# Shaping an antibody against an Arm DNA-binding domain

The target was an Arm DNA-binding domain-containing protein from Weeksellaceae, or possibly one domain of it. Its binding site combined two short helical stretches with neighbouring loops.

Target sequence: MTFQFFLSKNSGLQKNIHLRITDNQQNKIYNFRTDLVISEENWDKEKQRPCNIYLKKYKLLNAKLDRIKRKQQDILTIKKQVTKKFSDVKYHAK

Starting antibody Fv: VH: QVQLVQSGAEVKKPGASVKVSCRASGYTFTDRAIHWVRQAPGQGLEWMGWSYPSSGDTNYTQKFQGRVTLTTDTSINTAYMELSRLRPDDTAVYYCARRGYSYGSGNIFDPWGQGTLVTVSS VL: QSVLTQPPSASGSPGQSVTISCTGTSNDVDPDNPISWYQHHPGKAPKLMIYENSKRASGVPDRFSGSKSGNTASLTVSGLQAEDEADYYCNSQVDENLLVFGGGTKLTVL

Modelled complex:
Amino acid sequence: MTFQFFLSKNSGLQKNIHLRITDNQQNKIYNFRTDLVISEENWDKEKQRPCNIYLKKYKLLNAKLDRIKRKQQDILTIKKQVTKKFSDVKYHAK
Amino acid sequence: QVQLVQSGAEVKKPGASVKVSCRASGYTFTDRAIHWVRQAPGQGLEWMGWSYPSSGDTNYTQKFQGRVTLTTDTSINTAYMELSRLRPDDTAVYYCARRGYSYGSGNIFDPWGQGTLVTVSS
Amino acid sequence: QSVLTQPPSASGSPGQSVTISCTGTSNDVDPDNPISWYQHHPGKAPKLMIYENSKRASGVPDRFSGSKSGNTASLTVSGLQAEDEADYYCNSQVDENLLVFGGGTKLTVL
Repeated sequence: MTFQFFLSKNSGLQKNIHLRITDNQQNKIYNFRTDLVISEENWDKEKQRPCNIYLKKYKLLNAKLDRIKRKQQDILTIKKQVTKKFSDVKYHAK
Repeated sequence: QVQLVQSGAEVKKPGASVKVSCRASGYTFTDRAIHWVRQAPGQGLEWMGWSYPSSGDTNYTQKFQGRVTLTTDTSINTAYMELSRLRPDDTAVYYCARRGYSYGSGNIFDPWGQGTLVTVSS
Repeated sequence: QSVLTQPPSASGSPGQSVTISCTGTSNDVDPDNPISWYQHHPGKAPKLMIYENSKRASGVPDRFSGSKSGNTASLTVSGLQAEDEADYYCNSQVDENLLVFGGGTKLTVL
């Protein structure tokens, strides 16, 4: 699975942080909006993290992004297993 | 090569406005903030604020709020700093600088423009 | 009298080493925040020398080195050369919306 954090395009200085998860084996894309915000100026697009992780606010933000990634990875592993189980026993498609 | 090229020196009277341009080349202009820094004669570098070209977002130090306007024109890869209600103590060299990306640094400026001297006198 | 305090001047003879200090003196400066260093020759653009306390920017000679201990950062110029005569500024981000330069140090090569 590939995990990508990126910023919304909403107005105002503080942009919402979104998480996109791509399952290359199933060709599925999951999108999640976090409650976390940061300005574009302080966001590193290449690292997908705050530019300055030593600033106290961003050190905490960076730790929260790590926790969100781990939590969503665990949730999607469970969902993927449930979907496969239903797919193996289903008898019509929609 | 990444370059920032600024407009030429300006002479202004107190109460006037000045608009300094900063033309960028050699990178994706919309992906990085442009910061503005000035140096008054005999003084150090003073950070003023930034503009982010893709969104038009800006932020200024409290000292300059109400007098400074930072804008960008993405069609010609150019940032502008306009300072109004000029005073003699606004006499300085004004620099633009690109915010660099470095994990854990947040405060890298690379490259800088060559500077624009603004002289405010009657 | 910035949040980052530098000596106003420093000097050395060719071939010697000179160290320039940068000390955080404000309640608002976190000692964990990294310092960057800029070289400024009068009439030219400032140039990034050191970032993340000790990393040299591209094209900077290895005779320039940086370190930080507590809230004091140091720039050391070894093997001093005439072209090293310039103003040197430390810089740090003290808040999400606030960056600060030190007062600057004029380095003279004797």

The structures were computed rather than measured, as was every verdict on whether a substitution strengthened, weakened or preserved binding. Antibody residues carry H: or L: for the heavy or light chain and are numbered sequentially along each; target residues have no prefix.

One helical stretch presented the acidic pair Glu40 and Glu41 to the heavy chain, while the other presented Lys57, Tyr58 and Lys59 to the light chain. Each step modified the working design, meaning the best design up to that point, mostly in its complementarity-determining regions (CDRs).

## The charged helices

Step 1, H:Asp57→Met + L:Asp32→Ser + L:Glu96→Ile, gave what was predicted to be a worse binder. These acidic residues, in CDR-H2, CDR-L1 and CDR-L3, had formed salt bridges with Lys15, Lys59 and Lys57, respectively. Uncharged replacements could not do that, which plausibly explained the decline, although the new complex was too uncertain to inspect. The starting design was retained.

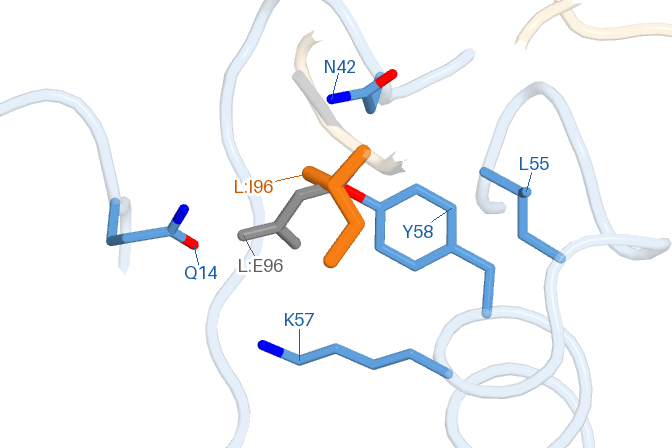
L:Glu96→Ile, with the old side chain in gray, the new one in orange, and target residues including Asn42, Lys57 and Tyr58 in blue. Each close-up shows one of several predicted models, with close polar atoms joined by dashes; only those that persist from model to model count as bonds in the text.

Step 2 introduced H:Arg99→Tyr + H:Gly104→Arg + L:Asp95→Gly, and the modelled hold on the target was far looser than the working design's. In CDR-H3, H:Arg99 had engaged both the charge and the backbone of Glu41, and H:Gly104 had shared a backbone hydrogen bond with Cys51. L:Asp95 had only grazed Leu55. Losing the arginine was a likely cause, but no reliable arrangement emerged for this rejected variant, and the three effects could not be separated.

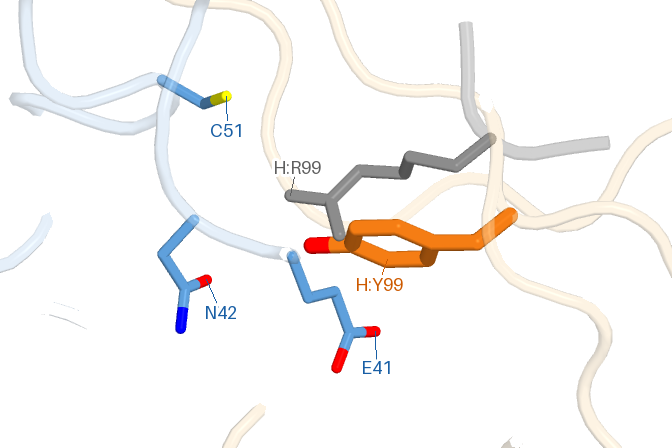
H:Arg99→Tyr beside target Glu41, Asn42 and Cys51.

Step 3, L:Leu99→Tyr, sent predicted affinity up. The CDR-L3 leucine had made no lasting contact, whereas the tyrosine hydrogen-bonded to Glu41, suggesting that its longer reach and hydroxyl suited the carboxylate. Elsewhere, L:Glu52 gained a hydrogen bond and packing with Tyr54, while L:Glu96 stopped packing against Lys57. This variant became the working design.

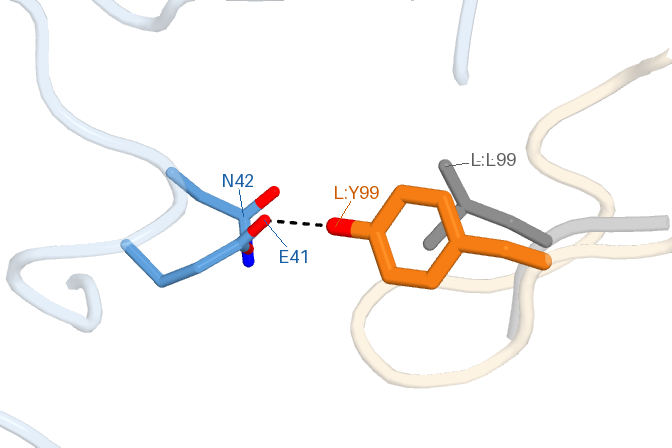
L:Leu99→Tyr beside target Glu41 and Asn42.

## The loop between the helices

In step 4, the model suggested that L:Asn33→Gln left affinity about where it was. The CDR-L1 asparagine had only brushed Tyr54 and Leu55. Glutamine, one methylene longer, packed against both and hydrogen-bonded to Asn52 and the Tyr54 backbone. However, L:Glu52 lost its contacts with Tyr54, perhaps cancelling the gain. The substitution was not kept.

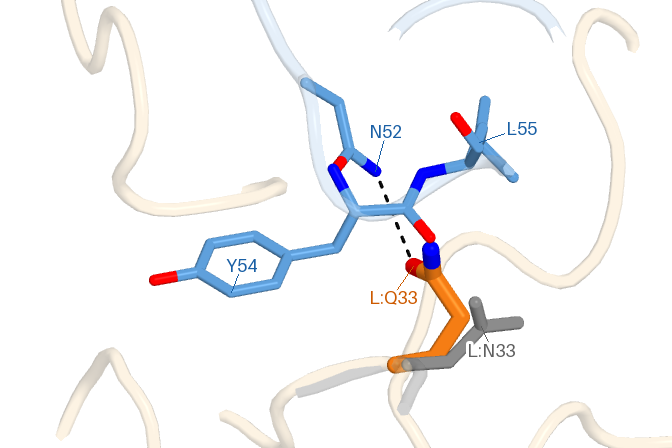
L:Asn33→Gln with target Asn52, Tyr54 and Leu55.

Next to the working design, the H:Thr30→His variant of step 5 was expected to bind about equally well. This CDR-H1 threonine had scarcely reached Lys45, and histidine found no stable partner, consistent with a peripheral position. H:Tyr101 gained packing against Asp44, while L:Glu52 again let go of Tyr54. Threonine stayed.

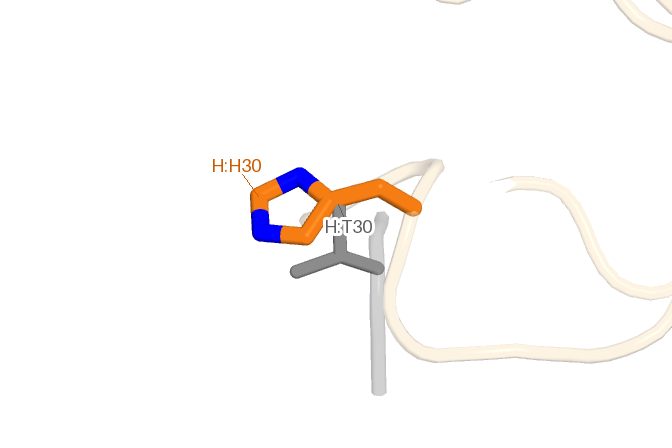
H:Thr30→His, with no target residue near enough to be drawn.

With H:Asp31→Ser + H:His35→Tyr + H:Gly104→Asp in step 6, computed binding worsened. Serine gave up the packing of H:Asp31 against Lys45, while H:Tyr35 preserved a hydrogen bond to Glu41 and added packing. H:Asp104 exchanged the glycine's backbone hydrogen bond, by then directed at Tyr54, for a salt bridge with Lys47. L:Asp30 also gained a bridge to Lys59, but L:Glu52 lost Tyr54. The new charge pairs apparently did not repay the losses, and the variant was dropped.

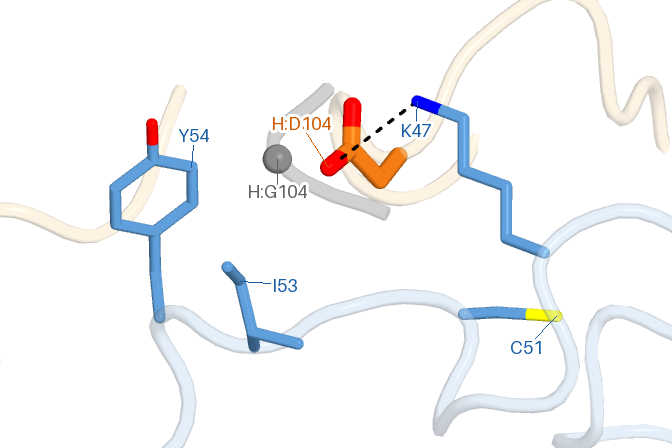
H:Gly104→Asp among target Lys47, Cys51, Ile53 and Tyr54.

## Around Leu13 and Tyr54

Step 7, H:Asn59→Val + L:Pro34→Gln + L:Asp95→Ser, produced a predicted better binder. In CDR-H2, H:Asn59 had lacked a consistent contact, but valine rested against Leu13, a natural pairing of hydrophobic side chains. L:Gln34 packed against Tyr54 as proline had, and L:Ser95 remained at the fringe of Leu55. The valine contact was the most visible difference, though its contribution was never isolated. All three substitutions were carried forward.

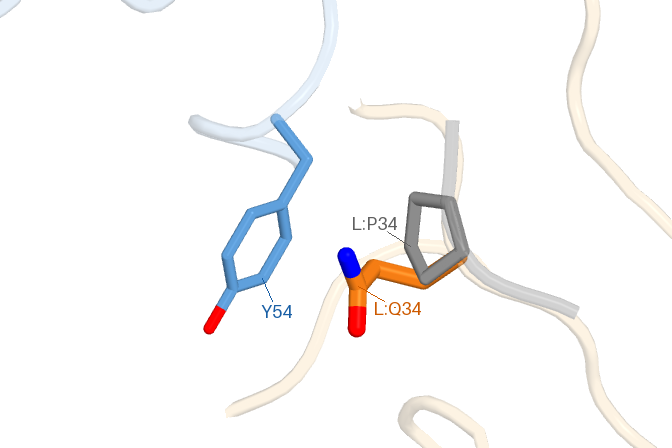
L:Pro34→Gln beside target Tyr54.

Step 8 tried L:Asn33→Gln in this new background, and the modelled grip was neither clearly firmer nor looser. Glutamine turned glancing contacts with Tyr54 and Leu55 into a hydrogen bond to the Tyr54 backbone, and H:Trp50 gained packing against Leu13. The contacts did not explain why these additions brought no benefit. The working design kept asparagine.

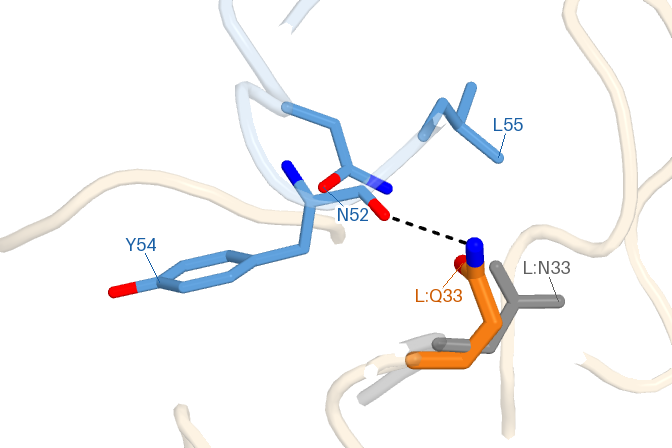
L:Asn33→Gln near target Asn52, Tyr54 and Leu55.

## The heavy chain over Glu40 and Glu41

Step 9, H:Thr30→Ile + H:Tyr52→Arg + H:Tyr101→Trp, sent predicted affinity sharply down. In CDR-H2, arginine retained the tyrosine's packing against Glu40 and Glu41 and formed salt bridges with both. H:Trp101 kept Asp44 and added Cys51, while H:Ile30 had no settled contact. Elsewhere, the H:Asp31 bridge to Lys45 and the L:Tyr99 hydrogen bond to Glu41 disappeared. Burying a charge costs hydration and can disturb neighbours, so arginine may have suited the site less than its contacts implied. The combination was discarded.

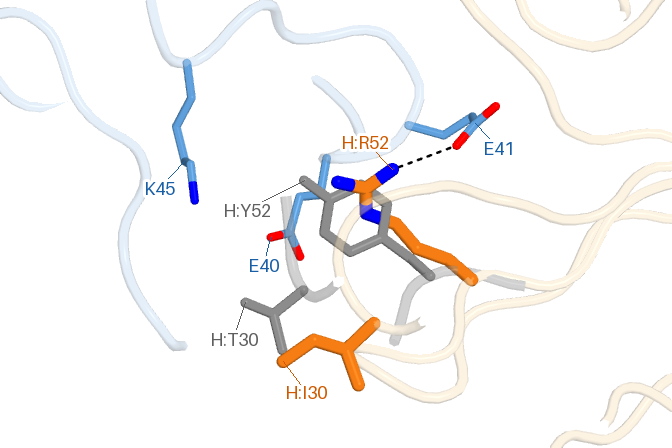
H:Tyr52→Arg + H:Thr30→Ile with target Glu40, Glu41 and Lys45.

For H:His35→Tyr + H:Tyr52→Glu + H:Arg99→Lys in step 10, the model put affinity far lower than before. All three original residues had touched Glu41: histidine through a hydrogen bond, tyrosine through packing, and arginine through packing and a salt bridge. The variant could not be placed on the target with confidence and was rejected. Glutamate probably repelled the acidic pair, and lysine, though positive, lacked arginine's broad array of hydrogen-bond donors.

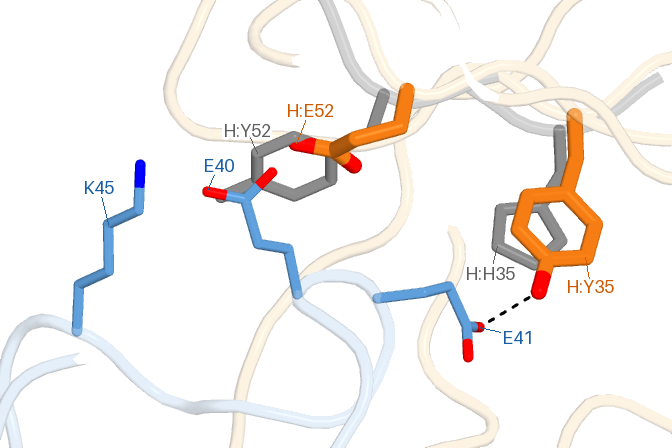
H:Tyr52→Glu + H:His35→Tyr with target Glu40, Glu41 and Lys45.

Compared with the working design, the H:Arg32→Leu + H:Asp57→Tyr + L:Glu52→Trp variant of step 11 was predicted to bind far worse. H:Arg32 had only skimmed Glu46, but H:Asp57 had paired with Lys15 and packed against Leu13, despite lying near the like-charged Glu40. In CDR-L2, L:Glu52 had hydrogen-bonded to Tyr54 and packed against it. Bulky aromatics may have disrupted both sites, though there was no dependable structure to check. None of these substitutions was kept.

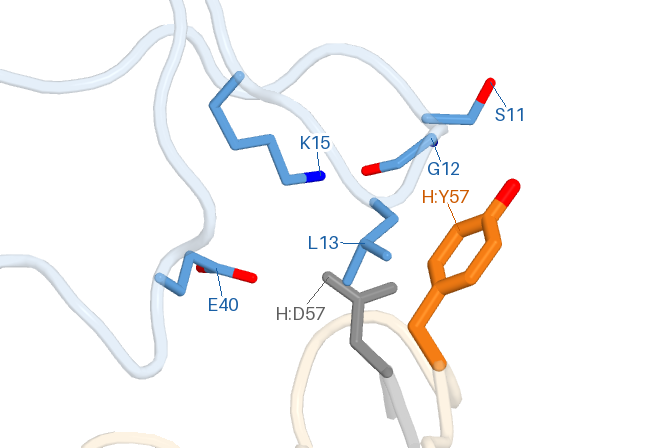
H:Asp57→Tyr near target Gly12, Leu13, Lys15 and Glu40.

Step 12 combined H:Tyr52→Gly + H:Asn107→His + L:Gln93→Ser, and computed binding worsened greatly. Glycine removed the ring that had covered Glu40 and Glu41, leaving only a faint touch on Glu40. In CDR-L3, the shorter serine lost the glutamine's hydrogen bonds to Asn42 and Asn52 and its packing against Leu55. H:His107 remained marginal, like the asparagine before it.

The H:Ser54 hydrogen bond to Glu40 and the L:Asp32 bridge to Lys59 also vanished. H:Arg32 gained a bridge to Glu46, while H:Asp31 packed against Lys45 but approached that same acid. Shortening two well-engaged side chains seemed the likeliest cause, and the working design stood.

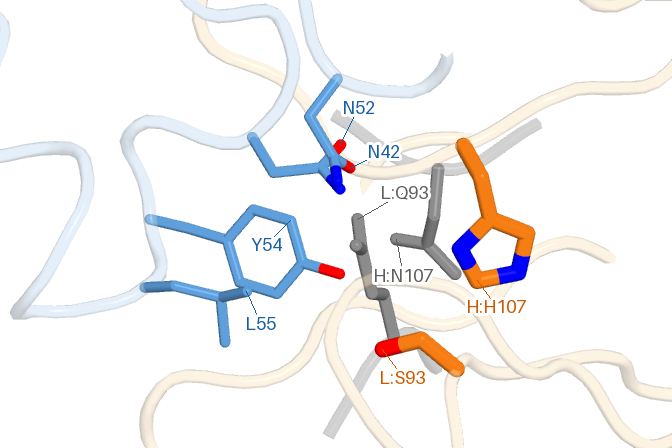
L:Gln93→Ser + H:Asn107→His with target Asn42, Asn52, Tyr54 and Leu55.

## The loops flanking the acidic pair

Step 13, L:Gln34→Phe, yielded a poorer binder according to the prediction. Both side chains packed against Tyr54 from CDR-L1, and H:Trp50 even gained contact with Leu13, so the contacts did not account for the decline. Since proline and glutamine had both been accommodated, the larger aromatic ring may have fitted awkwardly. Glutamine was retained.

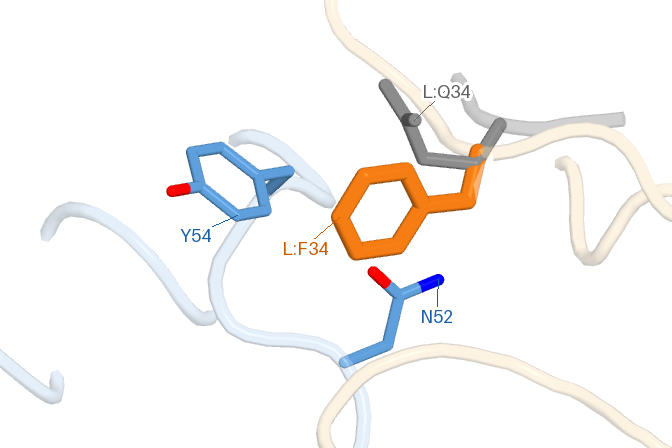
L:Gln34→Phe beside target Asn52 and Tyr54.

Judged against the working design, H:Ser55→Tyr + H:Tyr101→His + H:Ser105→Tyr in step 14 had a firmer predicted hold. In CDR-H2, H:Tyr55 traded serine's hydrogen bond to Glu40 for packing across Lys9, Asn10, Ser11 and Glu40. In CDR-H3, H:Ser105 had hardly reached Lys47 and Cys51, whereas tyrosine lay against Lys47 and Ile53. H:His101 kept the packing against Asp44, adding Cys51 and a backbone hydrogen bond to Lys47.

Elsewhere, H:Trp50 packed against Leu13, and H:Asp57 gained packing and a hydrogen bond with the Gly12 backbone. The two new rings plausibly covered surface that serines were too small to reach. All three substitutions entered the working design.

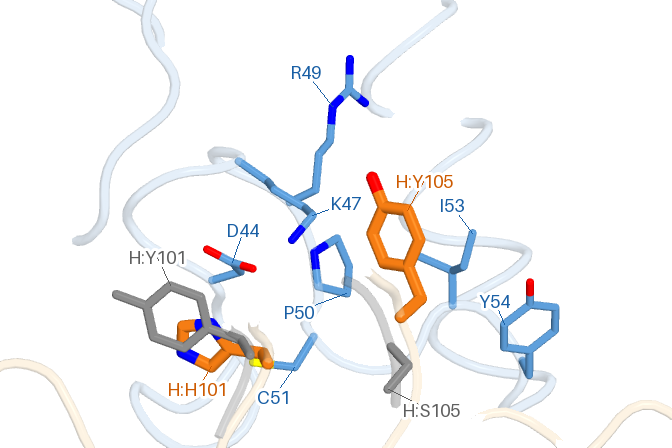
H:Ser105→Tyr + H:Tyr101→His with target residues including Asp44, Lys47, Cys51 and Ile53.

Step 15, H:His101→Tyr + L:Asn33→Gln + L:Val94→Ala, left predicted affinity essentially flat. The restored tyrosine packed against Asp44 and Cys51 but lacked the backbone hydrogen bond to Lys47. L:Gln33 again reached further than asparagine, hydrogen-bonding to Asn52 and the Tyr54 backbone and packing against Leu55, which L:Ala94, like valine, only brushed. H:Tyr105 gained packing with Cys51 and Asn52, while L:Asp32 lost its bridge to Lys59. Gains and losses may have balanced, and the variant was not adopted.

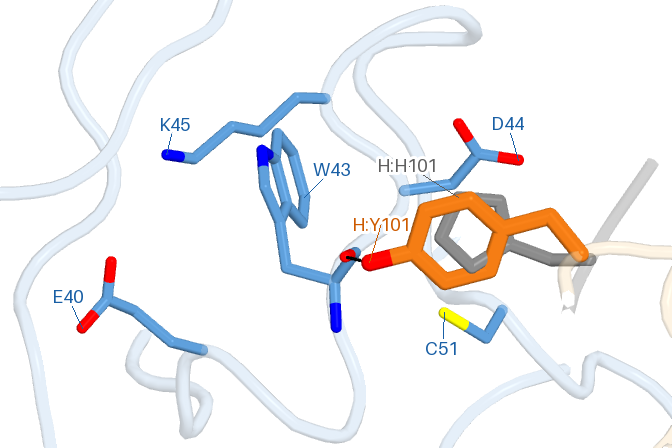
H:His101→Tyr near target residues including Trp43, Asp44, Lys45 and Cys51.

In step 16, the model suggested that H:Asn107→Val left affinity roughly unchanged. The CDR-H3 asparagine had made only slight contact with Asn52, and valine packed against it, but H:His101 lost its backbone hydrogen bond to Lys47. A small hydrophobic group against a polar residue probably offered little in any case. Asparagine stayed.

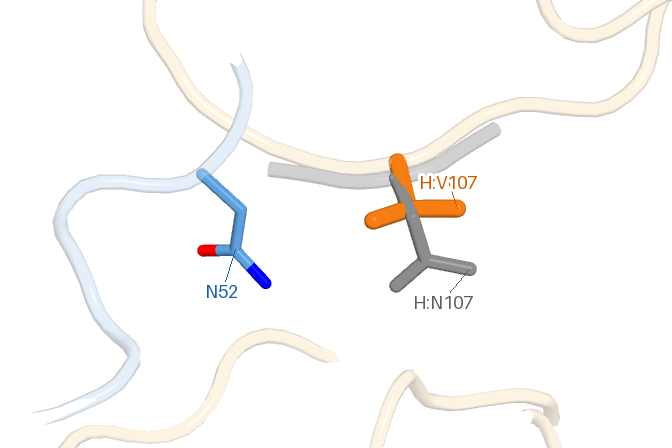
H:Asn107→Val beside target Asn52.

Step 17 made H:His101→Tyr alone, and the variant was expected to bind about as well as the working design. Tyrosine kept the packing against Asp44 but lost Cys51 and the backbone hydrogen bond to Lys47. Histidine was retained, yet this neutral reversal suggested that the gain in step 14 had come mainly from H:Tyr55, H:Tyr105 or both.

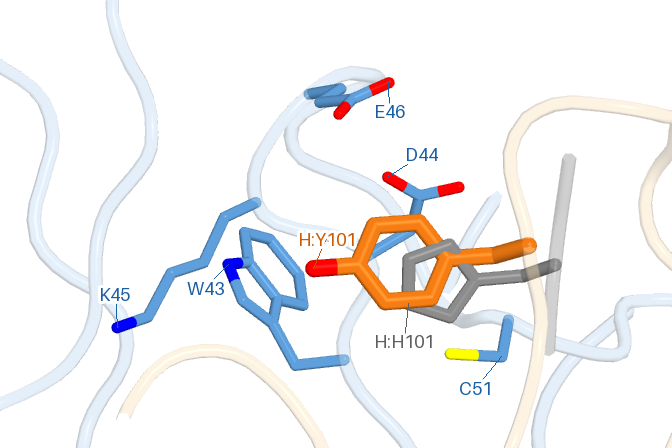
H:His101→Tyr with target Trp43, Asp44, Lys45, Glu46 and Cys51.

## The interface as a whole

The best design was the one reached in step 14, carrying H:Ser55→Tyr + H:Asn59→Val + H:Tyr101→His + H:Ser105→Tyr + L:Pro34→Gln + L:Asp95→Ser + L:Leu99→Tyr. It was predicted to bind far better than the starting antibody, with moderate confidence in the modelled interface.

Final sequence: VH: QVQLVQSGAEVKKPGASVKVSCRASGYTFTDRAIHWVRQAPGQGLEWMGWSYPSYGDTVYTQKFQGRVTLTTDTSINTAYMELSRLRPDDTAVYYCARRGHSYGYGNIFDPWGQGTLVTVSS VL: QSVLTQPPSASGSPGQSVTISCTGTSNDVDPDNQISWYQHHPGKAPKLMIYENSKRASGVPDRFSGSKSGNTASLTVSGLQAEDEADYYCNSQVSENLYVFGGGTKLTVL

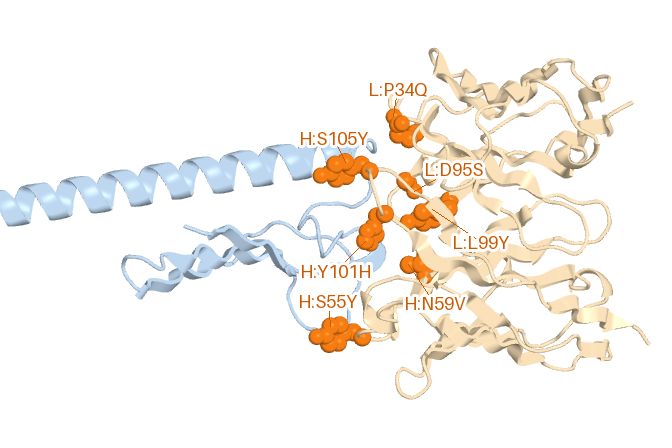
The final complex, with the target in pale blue, the antibody in pale orange and the side chains that differ from the start as orange spheres.

The predictions favored a binder that surrounded Glu41 with complementary partners: a positive charge at H:Arg99, hydrogen-bond donors at H:His35 and L:Tyr99, and aromatic packing from H:Trp50 and H:Tyr52. Of these, only L:Tyr99 had its benefit shown by a single substitution. Around that centre, the favored design had acidic H:Asp31, H:Asp57, L:Asp32 and L:Glu96 facing target lysines, and the long amide of L:Gln93 linking Asn42 and Asn52. Further predicted gains accompanied wider packing on the loops, with hydrophobic H:Val59 against Leu13 and aromatic rings at H:55 and H:105. Histidine and tyrosine served about equally at H:101.

The predictions disfavored phenylalanine at L:34, along with combinations that replaced H:Tyr52, H:Asp57, H:Arg99 or H:Gly104, or shortened L:Gln93, although individual blame within those combinations remained uncertain. Extra contacts at L:33 and H:107 brought no clear predicted benefit. Overall, the predictions favored giving underused positions a suitable partner while leaving the existing network around Glu41 intact.